# Fitting a minibinder to a glyoxalase-like protein

The site on this glyoxalase-like domain-containing protein from Actinomycetes posed a mixed chemical problem. Aromatic and aliphatic side chains lay among acidic loops, so a partner had to cover greasy surface without stranding charged groups away from water. The starting point was a 67-residue helical minibinder. All structures here were computed, and every binding effect is a prediction rather than a measurement.

Target sequence: MKGAFVLANNPGLYRQIEAVLVPAGGRTAADQTVQVEDKSGFLFTVFGVIGPEHDLRAAPTDVRGDVSGLDQSTATACWVECRSEALFVRWVRAIASRRPDPTWVLDGDGVLWSADSLDASGLVL

Starting binder: DSKSERVLEAGLKFQREIYERLKSSGFKSYDVSEEALEAFLARLRARPPKSFLDFMRLYREFFRRRR

Computed backbone of the complex, before any changes:
């Protein structure tokens, strides 16, 4: 599975993501899952409660943007399955713009990004 | 060593939960056969990841042809 974690200090993260994606045509399923498909057939699928216990999380290998507000010990994580970096950045930026608190991404290479610093050319899914 | 076992267990749970949600939802997914998944799980048991980041890197390497 290719993708990245979307992180927030807010335990309502999944519902906030769902609230952005459903009006844009996202389809929901049980167990906090929502999927959007773009015109080219690329998928953006969000899974609500996914990730290891906090003490199993590794420190990020690098940082992009302001990540000082993230509390990794209590952060809520959603897994996003997505194979298109451009699609991922567009949706996460849209999600972040509609959320009242900061949004972060931990990518497939362990780089921790603030959402407003996401760069499709540097992002690893 | 007990941390490596917990990382492996967490990785297996993570993979199983995603797979089951995709199956039950009927959503489109990037094709991963049951044989490929079982081979990946066997690889993880042979050399357990040291962190969840290692688990993600091993997944990406194992399935690189399905990019």
């Amino acid at each position: 599975m290719k993708g990245a974690f979307v992180l927030a200090n807010n335990p309502g993260l999944y519902r906030q993501i769902e609230a952005v994606l459903v009006p844009a045509g996202g389809r929901t399923a049980a167990d906090q899952t929502v999927q959007v498909e773009d015109k080219s057939g690329f998928l953006f699928t969000v899974f609500g409660v996914i990730g290891p216990e906090h003490d199993l999380r590794a420190a990020p290998t690098d940082v992009r943007g302001d990540v000082s507000g993230l509390d990794q010990s209590t952060a809520t994580a959603c897994w996003v399955e997505c194979r298109s970096e451009a699609l991922f950045v567009r949706w996460v930026r849209a999600i972040a713009s509609r959320r009242p608190d900061p949004t972060w991404v931990l990518d497939g290479d362990g780089v921790l990004w603030s959402a407003d610093s996401l760069d499709a050319s540097g992002l690893v899914l | 060593d007990s941390k490596s076992e917990r990382v492996l267990e967490a990785g297996l749970k993570f993979q199983r939960e995603i797979y089951e949600r995709l199956k039950s939802s009927g959503f489109k997914s990037y094709d991963v056969s049951e044989e490929a998944l079982e081979a990946f799980l066997a690889r993880l048991r042979a050399r357990p990841p040291k962190s969840f980041l290692d688990f993600m890197r091993l997944y990406r390497e194992f399935f690189r042809r399905r990019r």

## Trial 1

Once F14R, E17D, I18V and F52I were in the sequence, predicted affinity was far lower, and the starting design stayed. No reliable pose emerged. In the binder's first helix, Phe14 and Ile18 had both covered target Met1, Ile50 and Trp79. Adding charge and trimming carbon there plausibly hurt, though no change was isolated.

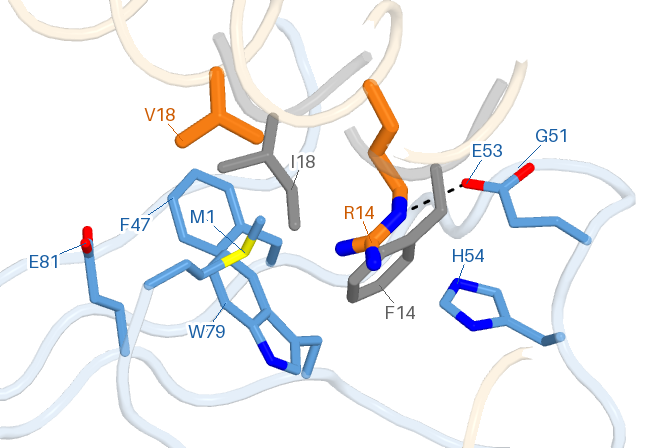
F14R and I18V (old side chains gray, new orange) near target Met1, Phe47 and Trp79 (blue). In every panel, a dashed line is a polar contact in that particular model; the description keeps to bonds found in a majority of the models.

## Trial 2

With V7I, F52K, M56Q and Y59Q, predicted binding went up, and all four were carried forward. In the binder's third helix, Phe52 had rested on target Phe5 and Pro52; Lys52 instead hydrogen-bonded to the backbone of target Asp55 and lay along Leu56 to Ala58. Binder position 56 traded packing on target Trp79 for a hydrogen bond to the Leu56 backbone. Binder positions 7 and 59 kept their contacts. Polar side chains may suit this loop's available backbone, but the credit belonged to the group.

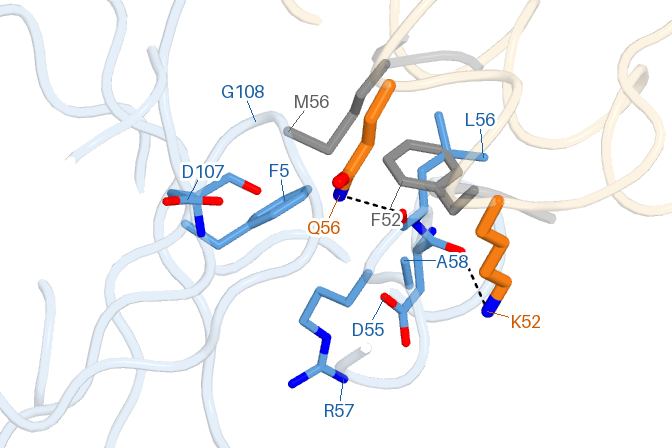
F52K and M56Q beside target Asp55, Leu56, Arg57 and Ala58.

## Trial 3

I7W, A10Y, R21V and Q56S were predicted to make the binder far inferior to the best design so far. It could not be placed with confidence. Valine could not reproduce binder Arg21's hydrogen bond to the target Asp31 backbone, and two new rings may have crowded target Leu56.

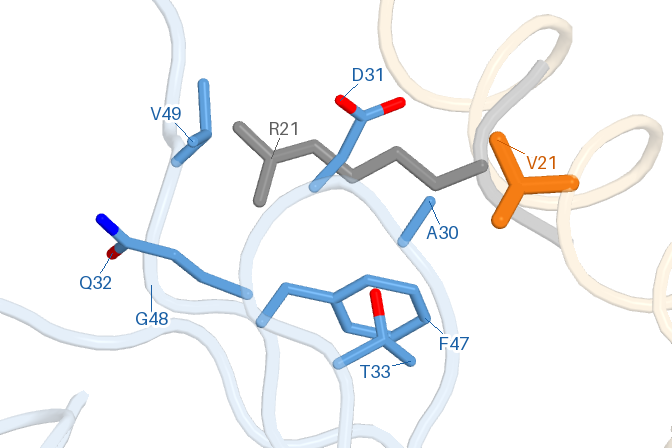
R21V near target Asp31 and Phe47.

## Trial 4

Once Q15L, R21K and L53R were in place, computed affinity was much lower. Binder Lys21 kept the bond to target Asp31, and Leu15 settled against target Met1. Binder position 53, however, left target Ala58 and Asp109 for Thr61, and binder Arg57 lost its salt bridge to Asp109. That disturbance may have outweighed the added packing.

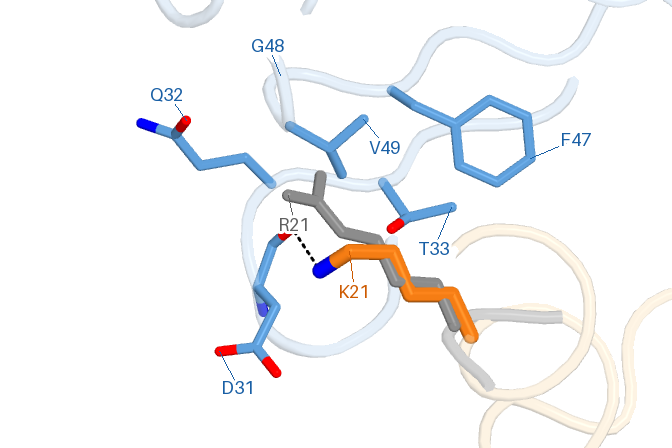
R21K near target Asp31, Phe47 and Val49.

## Trial 5

With Q56D alone, predicted binding went down sharply. Binder Gln56 had hydrogen-bonded to the target Leu56 backbone, whereas aspartate merely grazed target Gly108. Aspartate's charged side chain cannot donate a hydrogen bond, and it probably sat poorly near target Asp107 and Asp109.

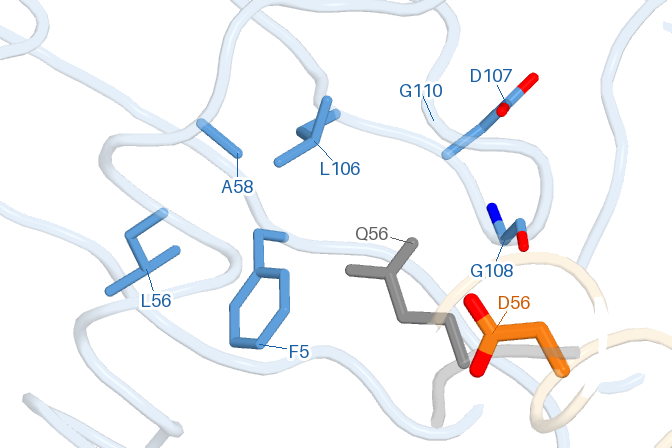
Q56D among target Leu56, Asp107 and Gly108.

## Trial 6

For modelled binding, S4R, L22M and Y30D left the binder on par with the best design so far, and were not kept. In the binder's loop, Tyr30 had hydrogen-bonded to the target Leu43 backbone and covered Glu81 to Arg83; Asp30 held only Arg83, through a salt bridge. Binder Met22 added contact with target Thr45, while Arg4 found no steady partner. Gains and losses perhaps cancelled.

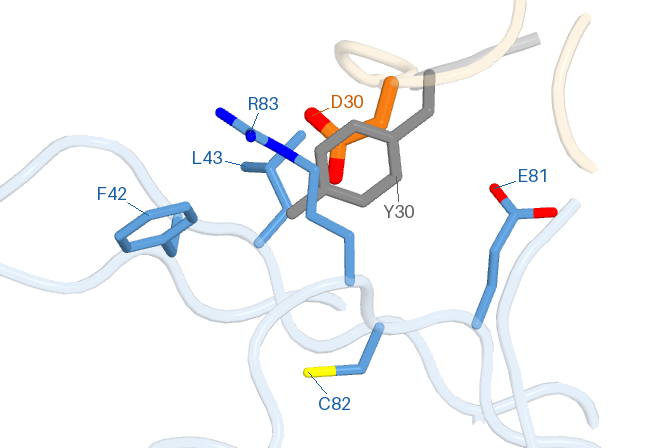
Y30D beside target Leu43, Glu81 and Arg83.

## Trial 7

Once Y19W, S25A and K52M were introduced, expected affinity was far lower, with no dependable pose. Binder Tyr19 and Ser25 had scarcely met the target. Methionine lacks the amino group that lysine offered the target Asp55 backbone, a plausible cost, although the bulky tryptophan could also have interfered.

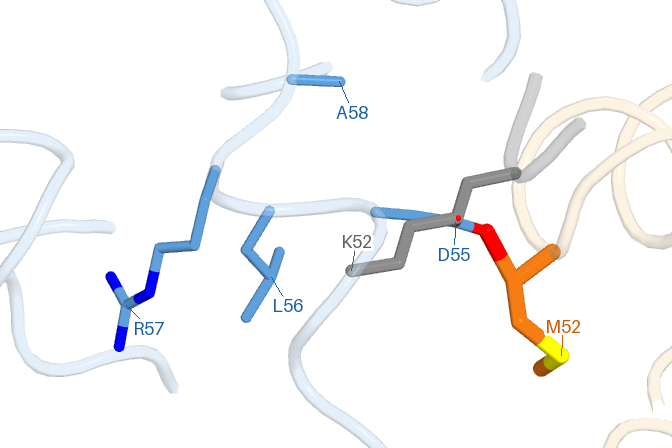
K52M beside target Asp55 to Ala58.

## Trial 8

With F14L, computed binding went down. Binder Phe14 had spanned target Phe5, Ile50, His54, Leu56 and Trp79, while leucine reached only His54 and Leu56. Being hydrophobic was apparently not enough: this patch seemed to need the ring's breadth.

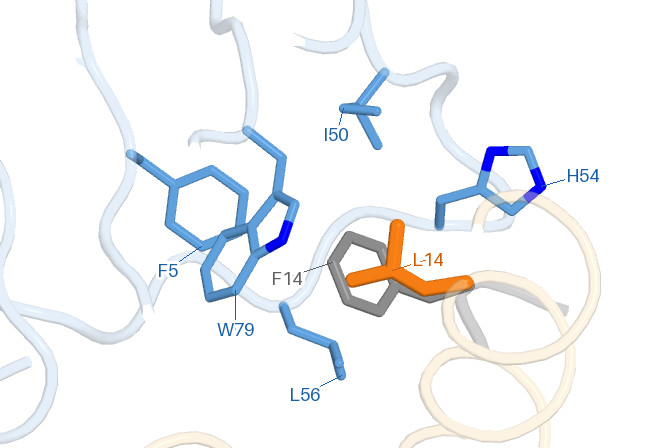
F14L among target Phe5, Ile50, His54, Leu56 and Trp79.

## Trial 9

G11A was predicted to leave binding level with the best design so far, so glycine stayed. The new methyl on the first helix turned a glancing contact with target Leu56 into packing, but apparently buried too little surface to matter.

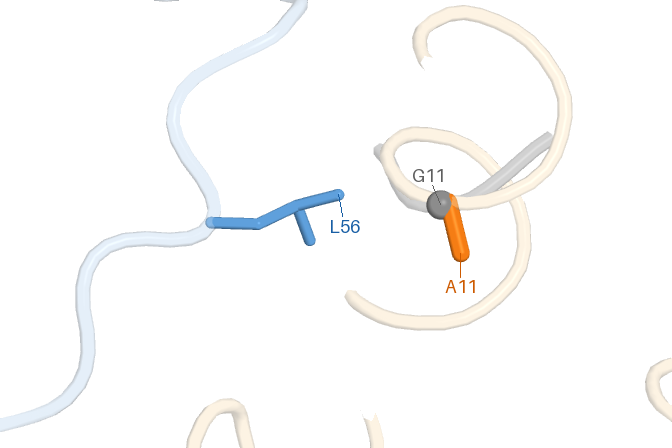
G11A beside target Leu56.

## Trial 10

Once E17D was in the sequence, predicted affinity was essentially unchanged, and glutamate was retained. Both acids leaned on target His54 from the first helix, suggesting that this contact did not depend on side-chain length.

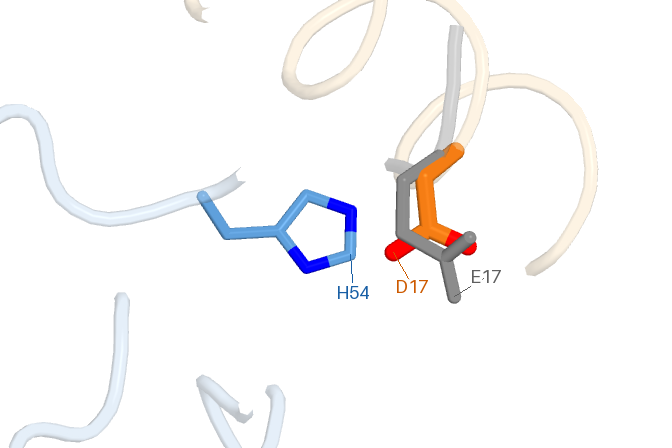
E17D beside target His54.

## Trial 11

With F27L, modelled binding stayed put, and the change was not adopted. In the binder's loop, leucine kept target Arg27, Ala29 and Gln35 but gave up Thr28, Thr33 and Val34. These strands seemed content with a smaller hydrophobic cover, in contrast to the same swap at binder position 14.

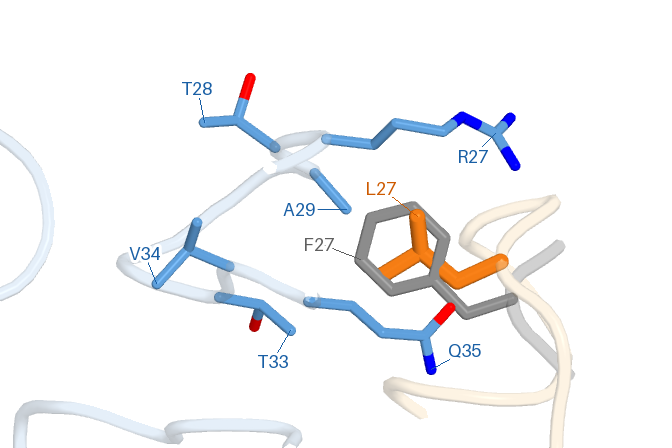
F27L against target Arg27, Ala29 and Gln35.

## Trial 12

For predicted binding, L12I, V32F and D54E made the binder superior to the best design so far, and all three were carried forward. In the binder's loop, Phe32 reached target Met1, where valine had made no lasting contact. Binder positions 12 and 54 had no steady partners before or after. The larger ring offered the simplest explanation, though indirect effects of the other changes remained possible.

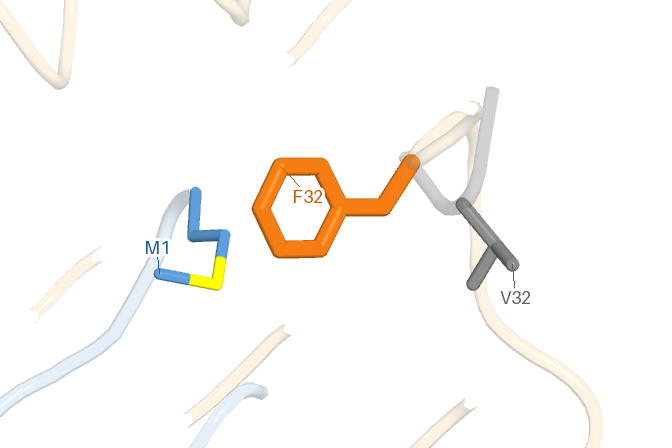
V32F beside target Met1.

## Trial 13

Once L53F, Q56K and Q59E were added, computed affinity was far lower. Binder Phe53 kept target Thr61 but lost leucine's contacts with Ala58 and Asp109. Binder Lys56 pressed on target Gly108, and Glu59 still held target Met1. The first helix also lost contacts with target His54 and Leu56, so added bulk on the third helix may have unsettled the wider fit.

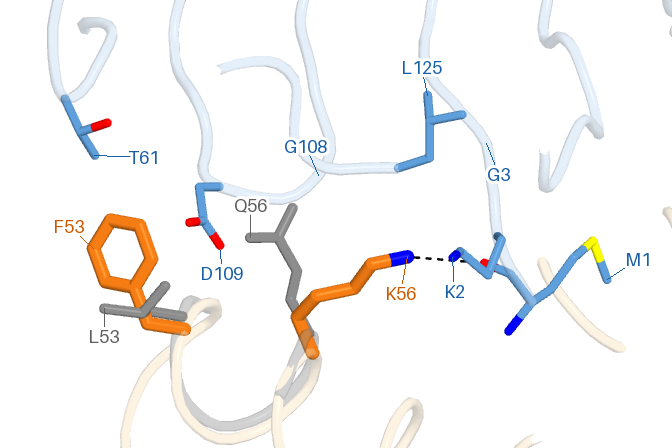
Q56K and L53F near target Thr61, Gly108 and Asp109, with the old binder overlaid on the new pose.

## Trial 14

With Q56A, predicted binding went up, and alanine was carried forward. By this stage binder Gln56 no longer showed its hydrogen bond and only brushed its surroundings, including target Leu56 and Asp107. Alanine just skimmed target Gly108, so no new contact explained the gain. It may have spared the cost of confining an unpaired polar group, and alanine also favors helices.

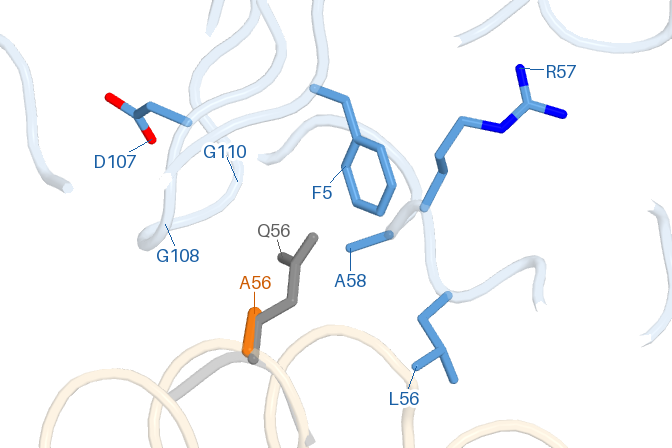
Q56A among target Leu56, Asp107 and Gly108.

## Trial 15

R21H, K52R, Q59E and R64K were expected to make binding much weaker than in the best design so far. The pose shifted. Binder His21 exchanged the bond to target Asp31 for bonds to Thr33 and the Ala30 backbone, while binder Arg52 lost lysine's bond to target Asp55. Binder Glu59 kept its hydrogen bond to target Met1 without the packing, and Lys64 had no steady partner. Conserving charge at position 52 had not conserved its contacts, though the blame could not be divided.

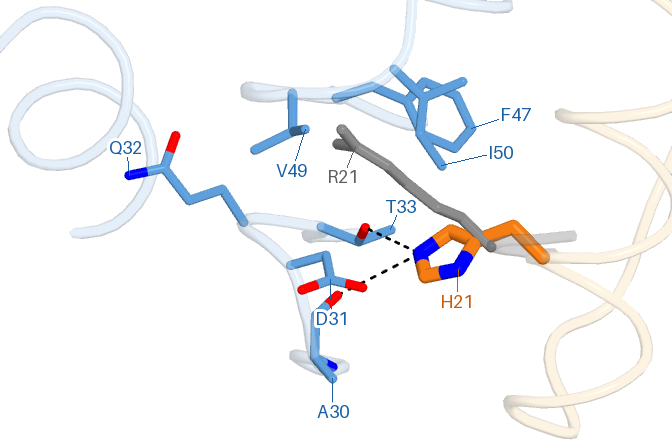
R21H near target Ala30, Asp31 and Thr33.

## Trial 16

Once Q15N was in place, modelled affinity was about the same, and glutamine stayed. Either amide on the first helix only grazed target Met1. Binder Ser29 lost a hydrogen bond to target Glu81 at no evident cost.

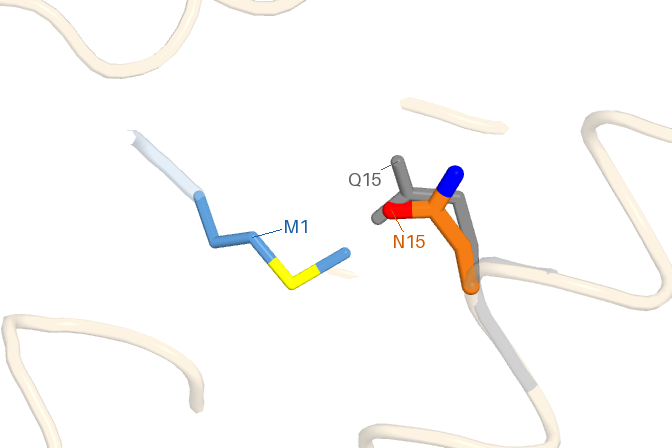
Q15N beside target Met1.

## Trial 17

With A10E, I18S, K28A and A56Q, predicted binding fell steeply, leaving no trustworthy pose. Binder Lys28 had formed a salt bridge with target Glu37, which alanine could not supply. Binder Ala10 had faced target Leu56, and Ile18 had faced target Met1, Phe47 and Trp79, probably poor surroundings for polar replacements. The helpful alanine at binder position 56 was also gone.

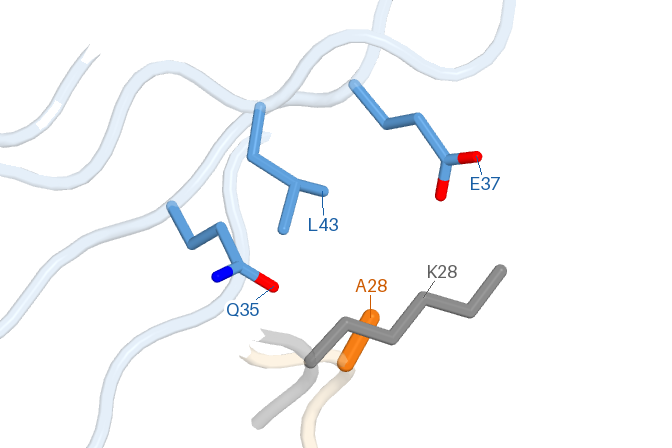
K28A near target Gln35, Glu37 and Leu43.

## Trial 18

For computed binding, R21V, F27W and A56Q made the binder far inferior to the best design so far. Binder Trp27 kept phenylalanine's contacts and added target Thr45, but Val21 lost the bond to target Asp31, and binder Gln56 again made only glancing contacts. The latter two changes may have outweighed any benefit from the larger ring.

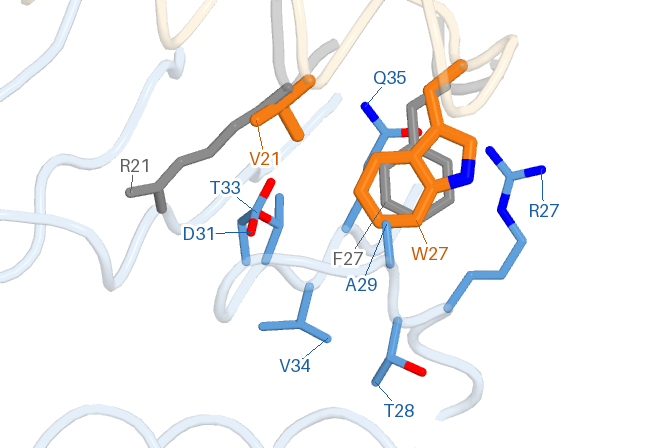
F27W and R21V near target Arg27, Asp31, Thr33 and Gln35.

## The resulting design

The best design overall came from trial 14 and was predicted to bind far better than the start. It carried V7I, L12I, V32F, F52K, D54E, M56A and Y59Q.

Final binder: DSKSERILEAGIKFQREIYERLKSSGFKSYDFSEEALEAFLARLRARPPKSKLEFARLQREFFRRRR

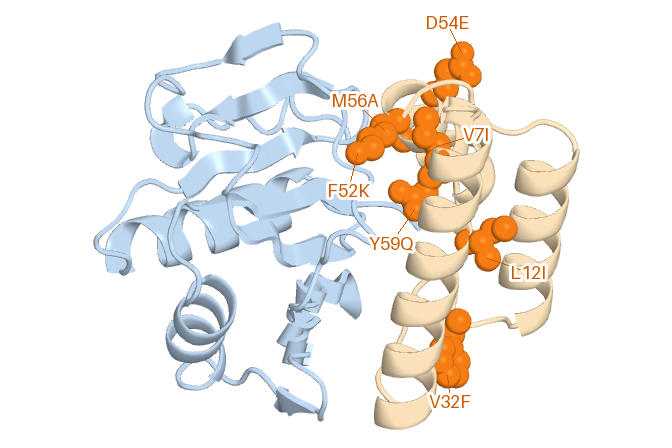
The final complex, with the target pale blue, the binder pale orange and side chains that differ from the start as orange spheres.

## What this target wants

The predictions favored a hydrophobic center on the binder's first helix, with Phe14, Ile18 and Leu22 covering the patch around target Phe5, Phe47 and Trp79. The evidence was most direct for a ring at position 14. In the binder's loop, position 27 accepted phenylalanine or leucine. Phe32 arrived in a favorable group, although its contact with target Met1 was not evident in the final model.

Around that center, the favored designs hydrogen-bonded to the target's backbone: binder Arg21 to Asp31, Tyr30 to Leu43, Lys52 to Asp55 and Gln59 to Met1. Binder Lys28 and Arg57 paired with target Glu37 and Asp109. At binder position 56, small, neutral alanine was preferred to glutamine.

The predictions argued against aspartate at binder position 56 and leucine at 14. Less certainly, because those changes came in groups, they disfavored polar residues in the hydrophobic center, larger residues at binder position 53, and replacing Arg21 or Lys52.